A binder for this plasmid stabilization protein from Bacillota faces a chemically mixed surface. Strands carrying charged and aromatic side chains lie beside helices where hydrophobic and polar residues intermingle. The problem is to cover the nonpolar parts while giving partners to any polar groups that lose contact with water.

Target sequence: MNQIYNVKWSESGLTELARMYGYPSEVKERIYNDSLKRLKHTPIQMARPIPFGEWEGYWARMGLYQVTLIFEVDDHNQTIWIDGIKHKRQDLYWRKSLQSEKNSDQ

Starting design, a 74-residue minibinder with a leading loop and two helices: RPPRRGEATEASLQLLLPIGDVEGRIDETKYRYRQRKKRGISRRGAERAFARLAPLRREKRALEKRLAELRARQ

Co-folded model of the target and the binder:
């Protein structure tokens, strides 16, 4: 099915993008701009539904630099909402170390 | 399913990016302090580590204020 959508980032999704440690701002801008083009045409064709967890009912599709774009399809308004973003490899070494230290700073 | 917080704009991205960068610098500073503390840090060394955090936290707060002001106009 060949559909054209308005692609939008939620504030929470864009905050997650901005917080991706280890990526320069230029790379995050490229991820953002790429997502607007990538999901505009037939977003589901190369996407997988998320079957469980906090993102149950969302779609996952690879974006630029091996990120996973987590989005919801609103067919009523022909809109794609990008509400989350993850590294394809969730076990980023520096991220786990910083998160552990952050928790110890109560 | 996380709740939506509204549509983000390009202007929001331009404030969120430096916020993320400052957060990363804060986290790196905290990490370095923790590693030094494990190896025995002097009183002066601890004071210098905390002194590096204060301006970063002020910068983050100023950027967050600008972001909140931008969102209030939308």
């Amino acid at each position: 099915m060949n559909q054209i959508y308005n692609v939008k980032w939620s504030e929470s999704g864009l905050t997650e993008l901005a917080r991706m440690y280890g990526y320069p701002s230029e790379v995050k801008e490229r991820i953002y701009n790429d997502s607007l083009k990538r999901l505009k045409h037939t977003p589901i064709q190369m996407a997988r539904p998320i079957p469980f967890g906090e993102w149950e009912g969302y779609w996952a599709r690879m974006g630029l630099y091996q990120v996973t774009l987590i989005f919801e399809v609103d067919d009523h308004n022909q809109t794609i909402w990008i509400d989350g973003i993850k590294h394809k490899r969730q076990d980023l070494y520096w991220r786990k170390s910083l998160q552990s230290e952050k928790n110890s700073d109560q | 399913r996380p709740p939506r917080r509204g549509e983000a704009t390009e202007a929001s991205l331009q404030l969120l990016l430096p916020i993320g960068d400052v957060e990363g610098r804060i986290d790196e500073t905290k990490y370095r302090y923790r590693q030094r503390k494990k190896r025995g840090i002097s009183r002066r060394g601890a004071e210098r580590a905390f002194a590096r955090l204060a301006p970063l936290r002020r910068e983050k707060r100023a950027l967050e204020k600008r972001l909140a002001e931008l969102r209030a106009r939308q």

All structures and effects on binding described here are computed rather than measured. Each mutant is built from and compared with the reference, the best design up to that point.

## Mutant 1: K30R

K30R, in the binder's first helix, leaves predicted affinity about the same. The lysine has no steady contact with the target, and the arginine only grazes target E101. The starting design remains the reference.

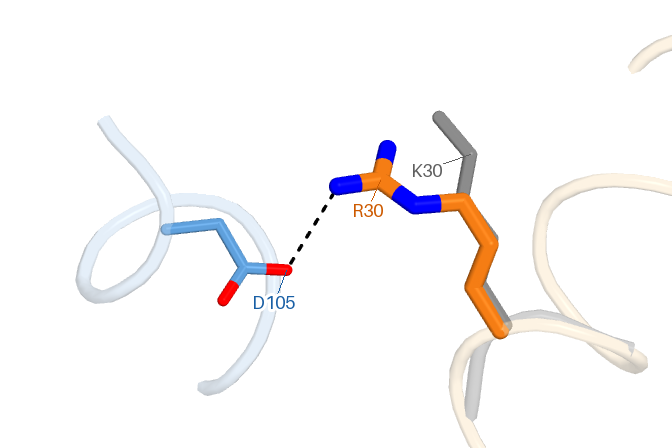
K30R near target D105, with the old binder laid onto the new pose, the old side chain gray, the new one orange and the target blue. Dashes in these pictures mark polar contacts in a single prediction; only those that persist from model to model count as bonds in the text.

## Mutant 2: G6Q/L16A

G6Q/L16A is favored by the calculation and becomes the reference. Loop position 6 keeps its backbone hydrogen bond to target E11. In the first helix, alanine still rests against target L14 but gives up leucine's contact with T15. The loop also rearranges: binder R5 replaces R4 in salt bridges to target E72 and D83, and binder R1 leaves target Y58. Replacing a flexible glycine may steady the loop, but neither mutation can be credited separately.

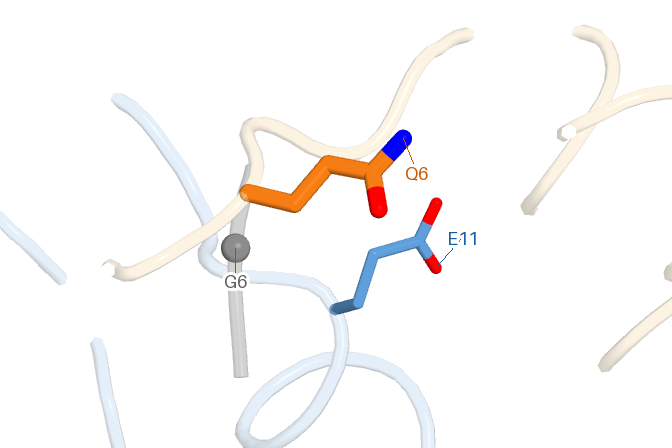
G6Q beside target E11.

## Mutant 3: R5Q/E28W

With R5Q/E28W, computed binding goes down. Binder R5 lies against target S10 and W81 and pairs with E72 and D83, whereas neutral glutamine holds none of these. In the first helix, E28 only brushes target W94 and L98, and tryptophan finds no lasting partner. Contacts with target R19 and E101 also disappear. Losing the arginine is the likeliest cause, though it is not tested alone.

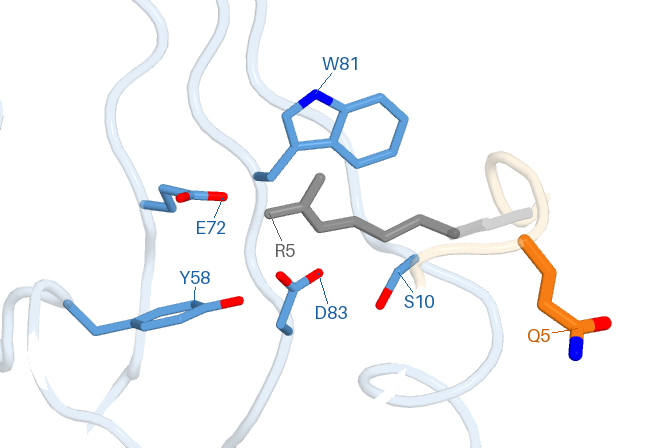
R5Q with target S10, Y58, E72, W81 and D83.

## Mutant 4: E7R/K30R

E7R/K30R makes little difference to computed binding and is not kept. In the loop, arginine trades a salt bridge with target K8 for a nearby like charge, yet still lies against K8 and W81. Position 30 stays unengaged, and binder E23 loses its packing against target R19. Packing may matter more than charge at position 7.

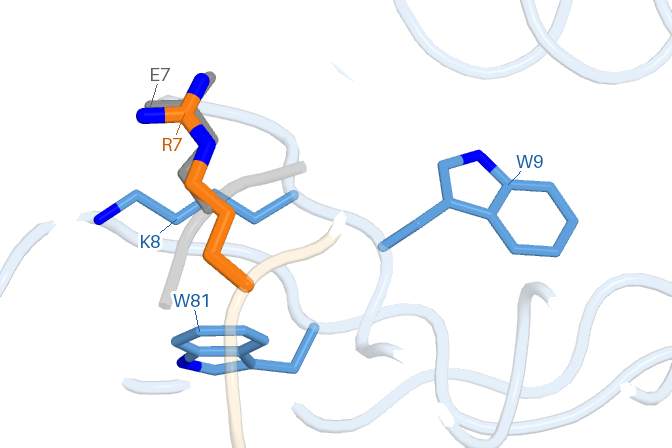
E7R with target K8, W9 and W81.

## Mutant 5: E7R/L13F

E7R/L13F is a poorer predicted binder. Binder R7 again sits near target K8. In the first helix, L13 touches target L14 and Y32, and phenylalanine extends that reach to target L17, K28 and E29. Binder L17 gains contact with target E29, but binder A16 leaves target L14 and binder R34 loses its salt bridge to target E101. Since E7R is tolerated in mutant 4, the bulky ring is the suspect, perhaps shifting how the helix sits.

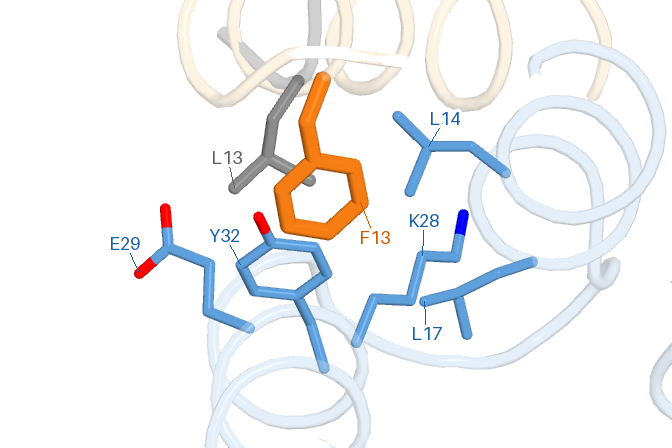
L13F among target L14, L17, K28, E29 and Y32.

## Mutant 6: R5I/Q6N

The loop mutant R5I/Q6N is disfavored by the calculation. Isoleucine loses the arginine's contacts, while asparagine keeps the backbone hydrogen bond to target E11 and adds packing there. Binder R4 steps in at target E72, W81 and D83, which suggests that a neighboring arginine is an imperfect substitute for R5, although Q6N may share the blame.

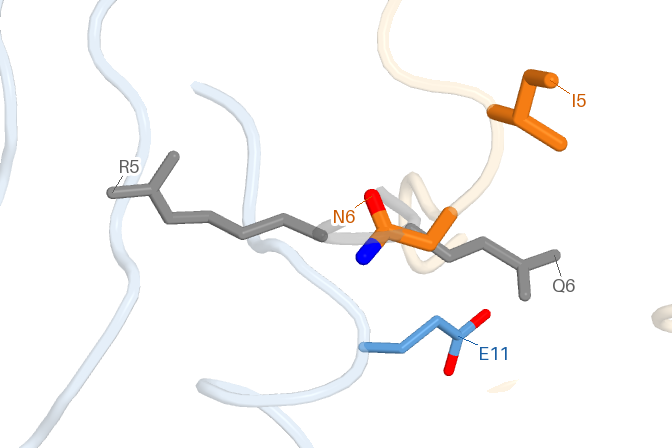
R5I/Q6N near target E11, with the old binder superimposed on the new pose.

## Mutant 7: K38Y

Predicted affinity is essentially unchanged by K38Y, and the reference stands. Neither side chain engages the target steadily from this part of the first helix.

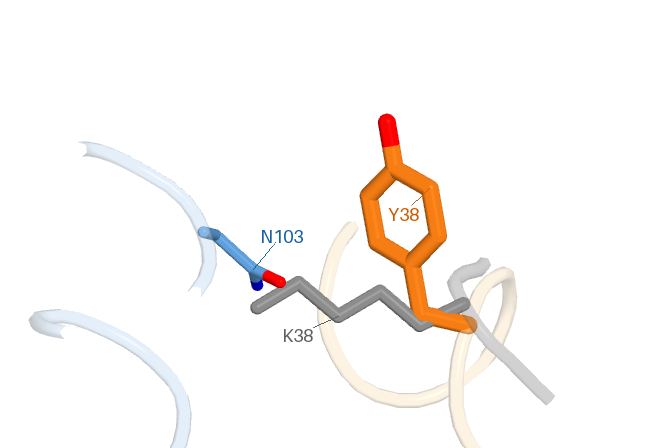
K38Y near target N103, with the old binder overlaid on the new pose.

## Mutant 8: E7Q/E28D

E7Q/E28D is about neutral in the calculation and is set aside. Glutamine retains the packing against target K8 and W81 without the salt bridge, again suggesting that this charge is dispensable. The shorter aspartate loses a glancing contact with target W94 and L98, and binder R34 no longer pairs with target E101.

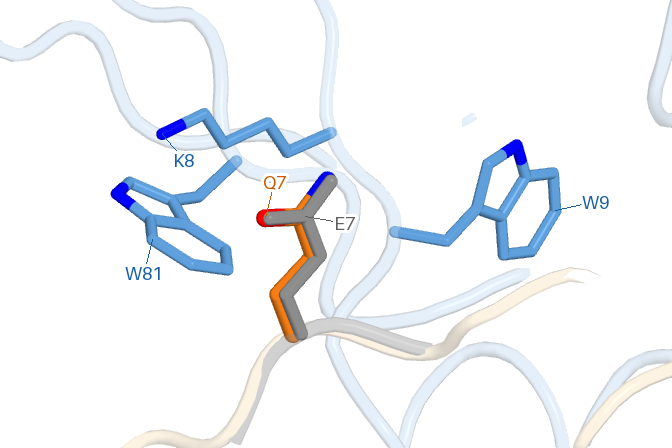
E7Q with target K8, W9 and W81.

## Mutant 9: Q14R

Q14R, in the first helix, is predicted to boost binding and joins the reference. The contacts do not explain the gain: glutamine hydrogen-bonds to target E29, arginine has no steady partner in this model, and the salt bridge from binder R34 to target E101 is lost. Longer-range attraction to the negative E29 is one possibility.

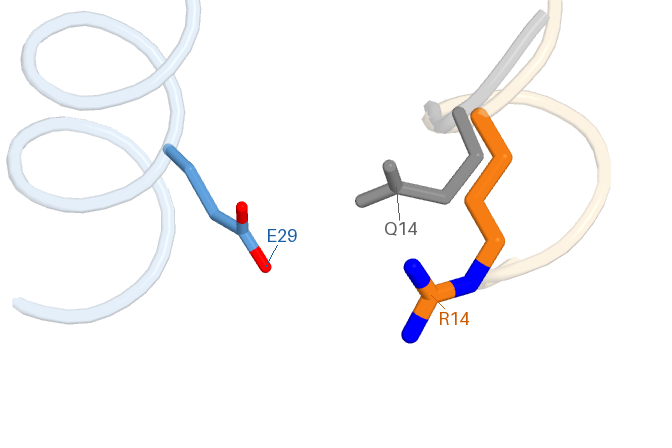
Q14R near target E29.

## Mutant 10: D27I/Y31F

Computed binding goes up with D27I/Y31F, and both first-helix mutations are carried forward. Aspartate hydrogen-bonds to target Y21, whereas isoleucine lies against both Y21 and L98. At position 31, tyrosine's packing against target W94 and L98 gives way to light contact with S97, L98 and E101. Binder E23 moves from target R19 to hydrogen-bond with Y21, and binder L17 leaves target S25. A nonpolar side chain plausibly suits the ring and leucine beside position 27, but the mutations are not tested apart.

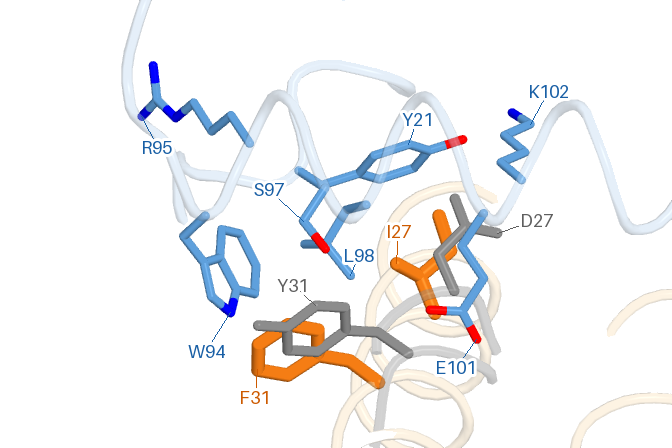
D27I/Y31F with target residues including Y21, W94, S97, L98 and E101.

## Mutant 11: L17Q

Predicted affinity is far lower for L17Q. This first-helix leucine nestles against target A18, K28 and E29, probably using the hydrocarbon portions of the charged side chains. The mutant cannot be placed reliably on the target, so its contacts are unknown. Burying a polar amide here would presumably be costly.

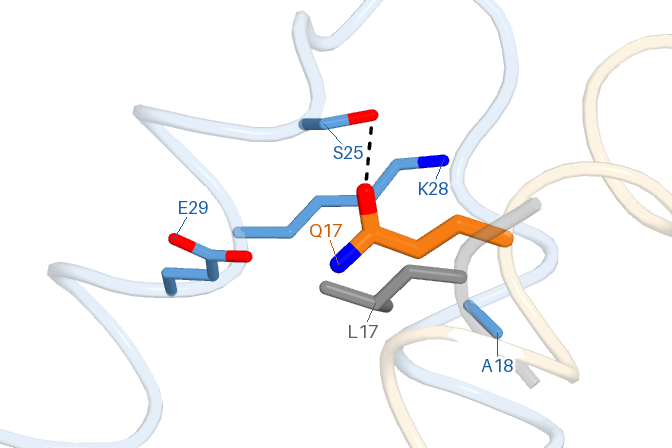
L17Q with target A18, S25, K28 and E29.

## Mutant 12: F50D/R61A

F50D/R61A leaves computed binding about level, so the reference is retained. Both positions lie in the second helix and have no persistent target contact before or after mutation.

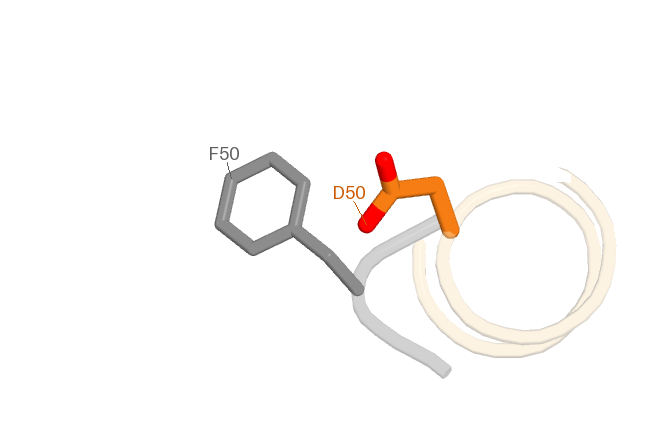
F50D, with no target residue close enough to draw.

## Mutant 13: R34F/Q35E

R34F/Q35E, in the first helix, is predicted to diminish binding. Arginine only skims target E101 and S104, phenylalanine loses even that, and position 35 is unengaged either way. Such faint contacts explain little, though a more negative helix may be less welcome near target E101 and D105.

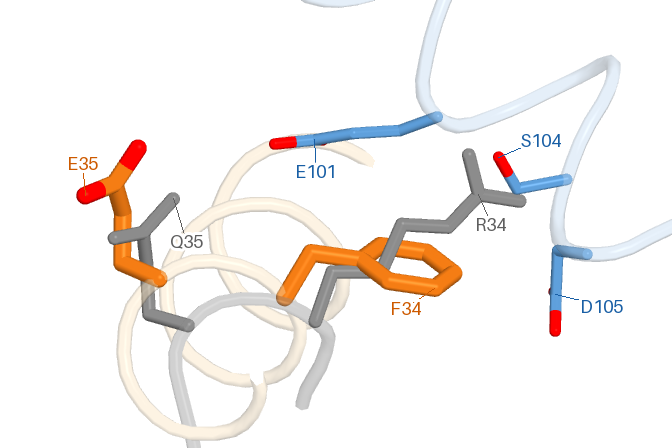
R34F/Q35E near target E101, S104 and D105.

## Mutant 14: R32F/E47A

The calculation is largely indifferent to R32F/E47A, which is not adopted. These positions, one in each helix, form no stable target contact with either old or new side chains.

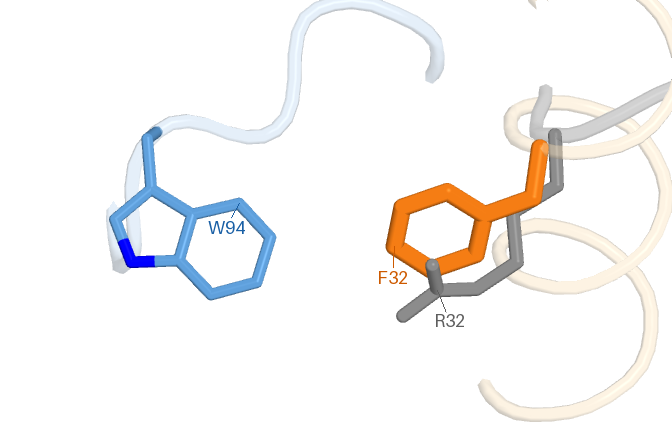
R32F near target W94.

## Mutant 15: R14Q/A16Q

R14Q/A16Q is a much poorer predicted binder. In the current reference, R14 does form a salt bridge with target E29, and glutamine reduces this to a hydrogen bond. Binder Q16 keeps alanine's contact with target L14 and adds hydrogen bonds to E11 and T15. Binder L13 gains contact with target L14, but binder R71 stops packing against target E11. Undoing Q14R probably accounts for some of the loss, and Q16 may also disturb the fit around target E11.

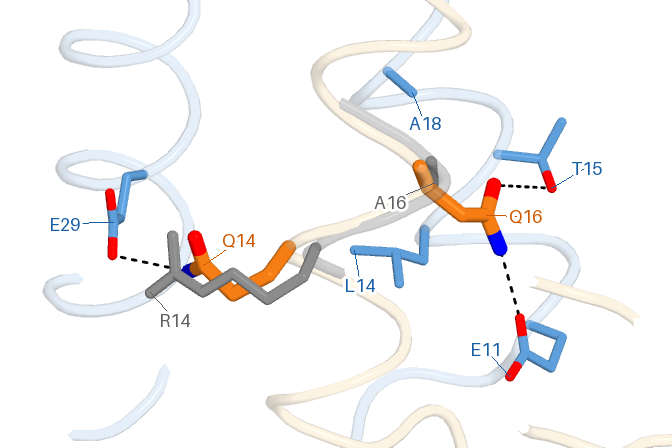
R14Q/A16Q with target E11, L14, T15, A18 and E29.

## Mutant 16: D21N

Computed binding goes down with D21N. Both side chains hydrogen-bond from the first helix to target S25, so the lost negative charge is the likely cause. A carboxylate is a stronger acceptor than an amide and may also attract nearby target K28.

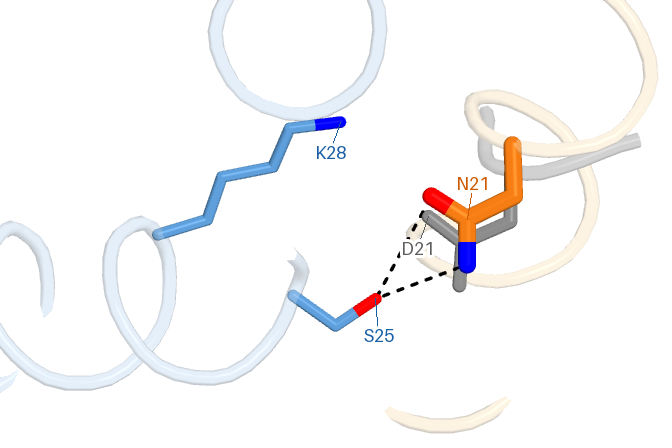
D21N with target S25 and K28.

## Mutant 17: R36G

R36G has no appreciable effect on predicted affinity and is not kept. Glycine can weaken a helix, but neither residue at this first-helix position makes lasting contact with the target.

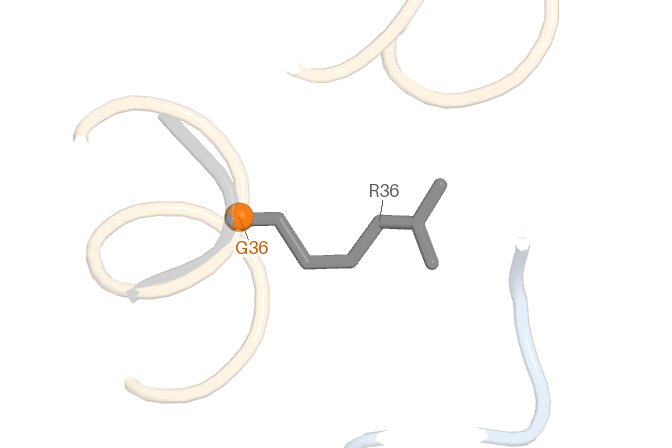
R36G, with the old binder laid onto the new pose and no target residue near enough to draw.

## What the target favors

The best design is mutant 10, which carries G6Q/Q14R/L16A/D27I/Y31F. It is a far better predicted binder than the starting design, and its interface is modelled with confidence.

Final sequence: RPPRRQEATEASLRLALPIGDVEGRIIETKFRYRQRKKRGISRRGAERAFARLAPLRREKRALEKRLAELRARQ

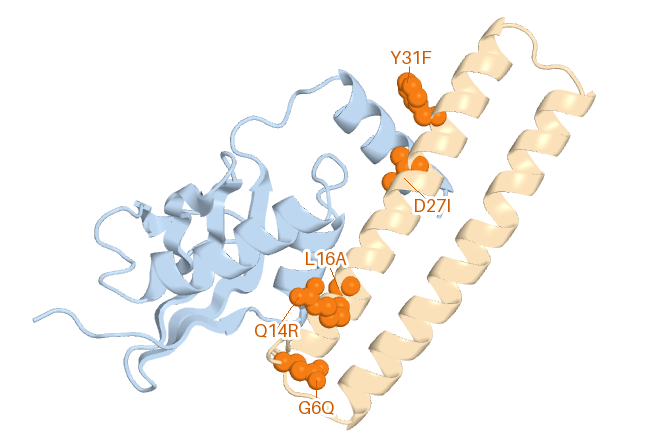
The whole final complex, with the target pale blue, the binder pale orange and side chains that differ from the start as orange spheres.

Along the target's strands, the predictions favor a binder loop with arginine at position 5, lying against target W81 and pairing with E72 and D83. Binder Q6 and A8 supply backbone hydrogen bonds to target E11 and W9, respectively. Position 7 accepts long side chains of varied charge, and binder S12 and R71 also engage target E11.

On the first helix, the favored arrangement is nonpolar leucine at 13 and 17, alanine at 16, and isoleucine at 27 together with phenylalanine at 31. Charged residues complete it: binder R14 meets target E29, binder D21 meets target S25, and binder E23 meets target Y21.

The calculations argue against glutamine at 17 and against neutralizing D21. With less certainty, because the mutations come in pairs, they also discourage removing R5, an aromatic ring at 13, glutamine at 16 and a more negative charge around 34 and 35. Substitutions at unengaged positions such as 30, 32, 36, 38, 47, 50 and 61 bring no predicted gain.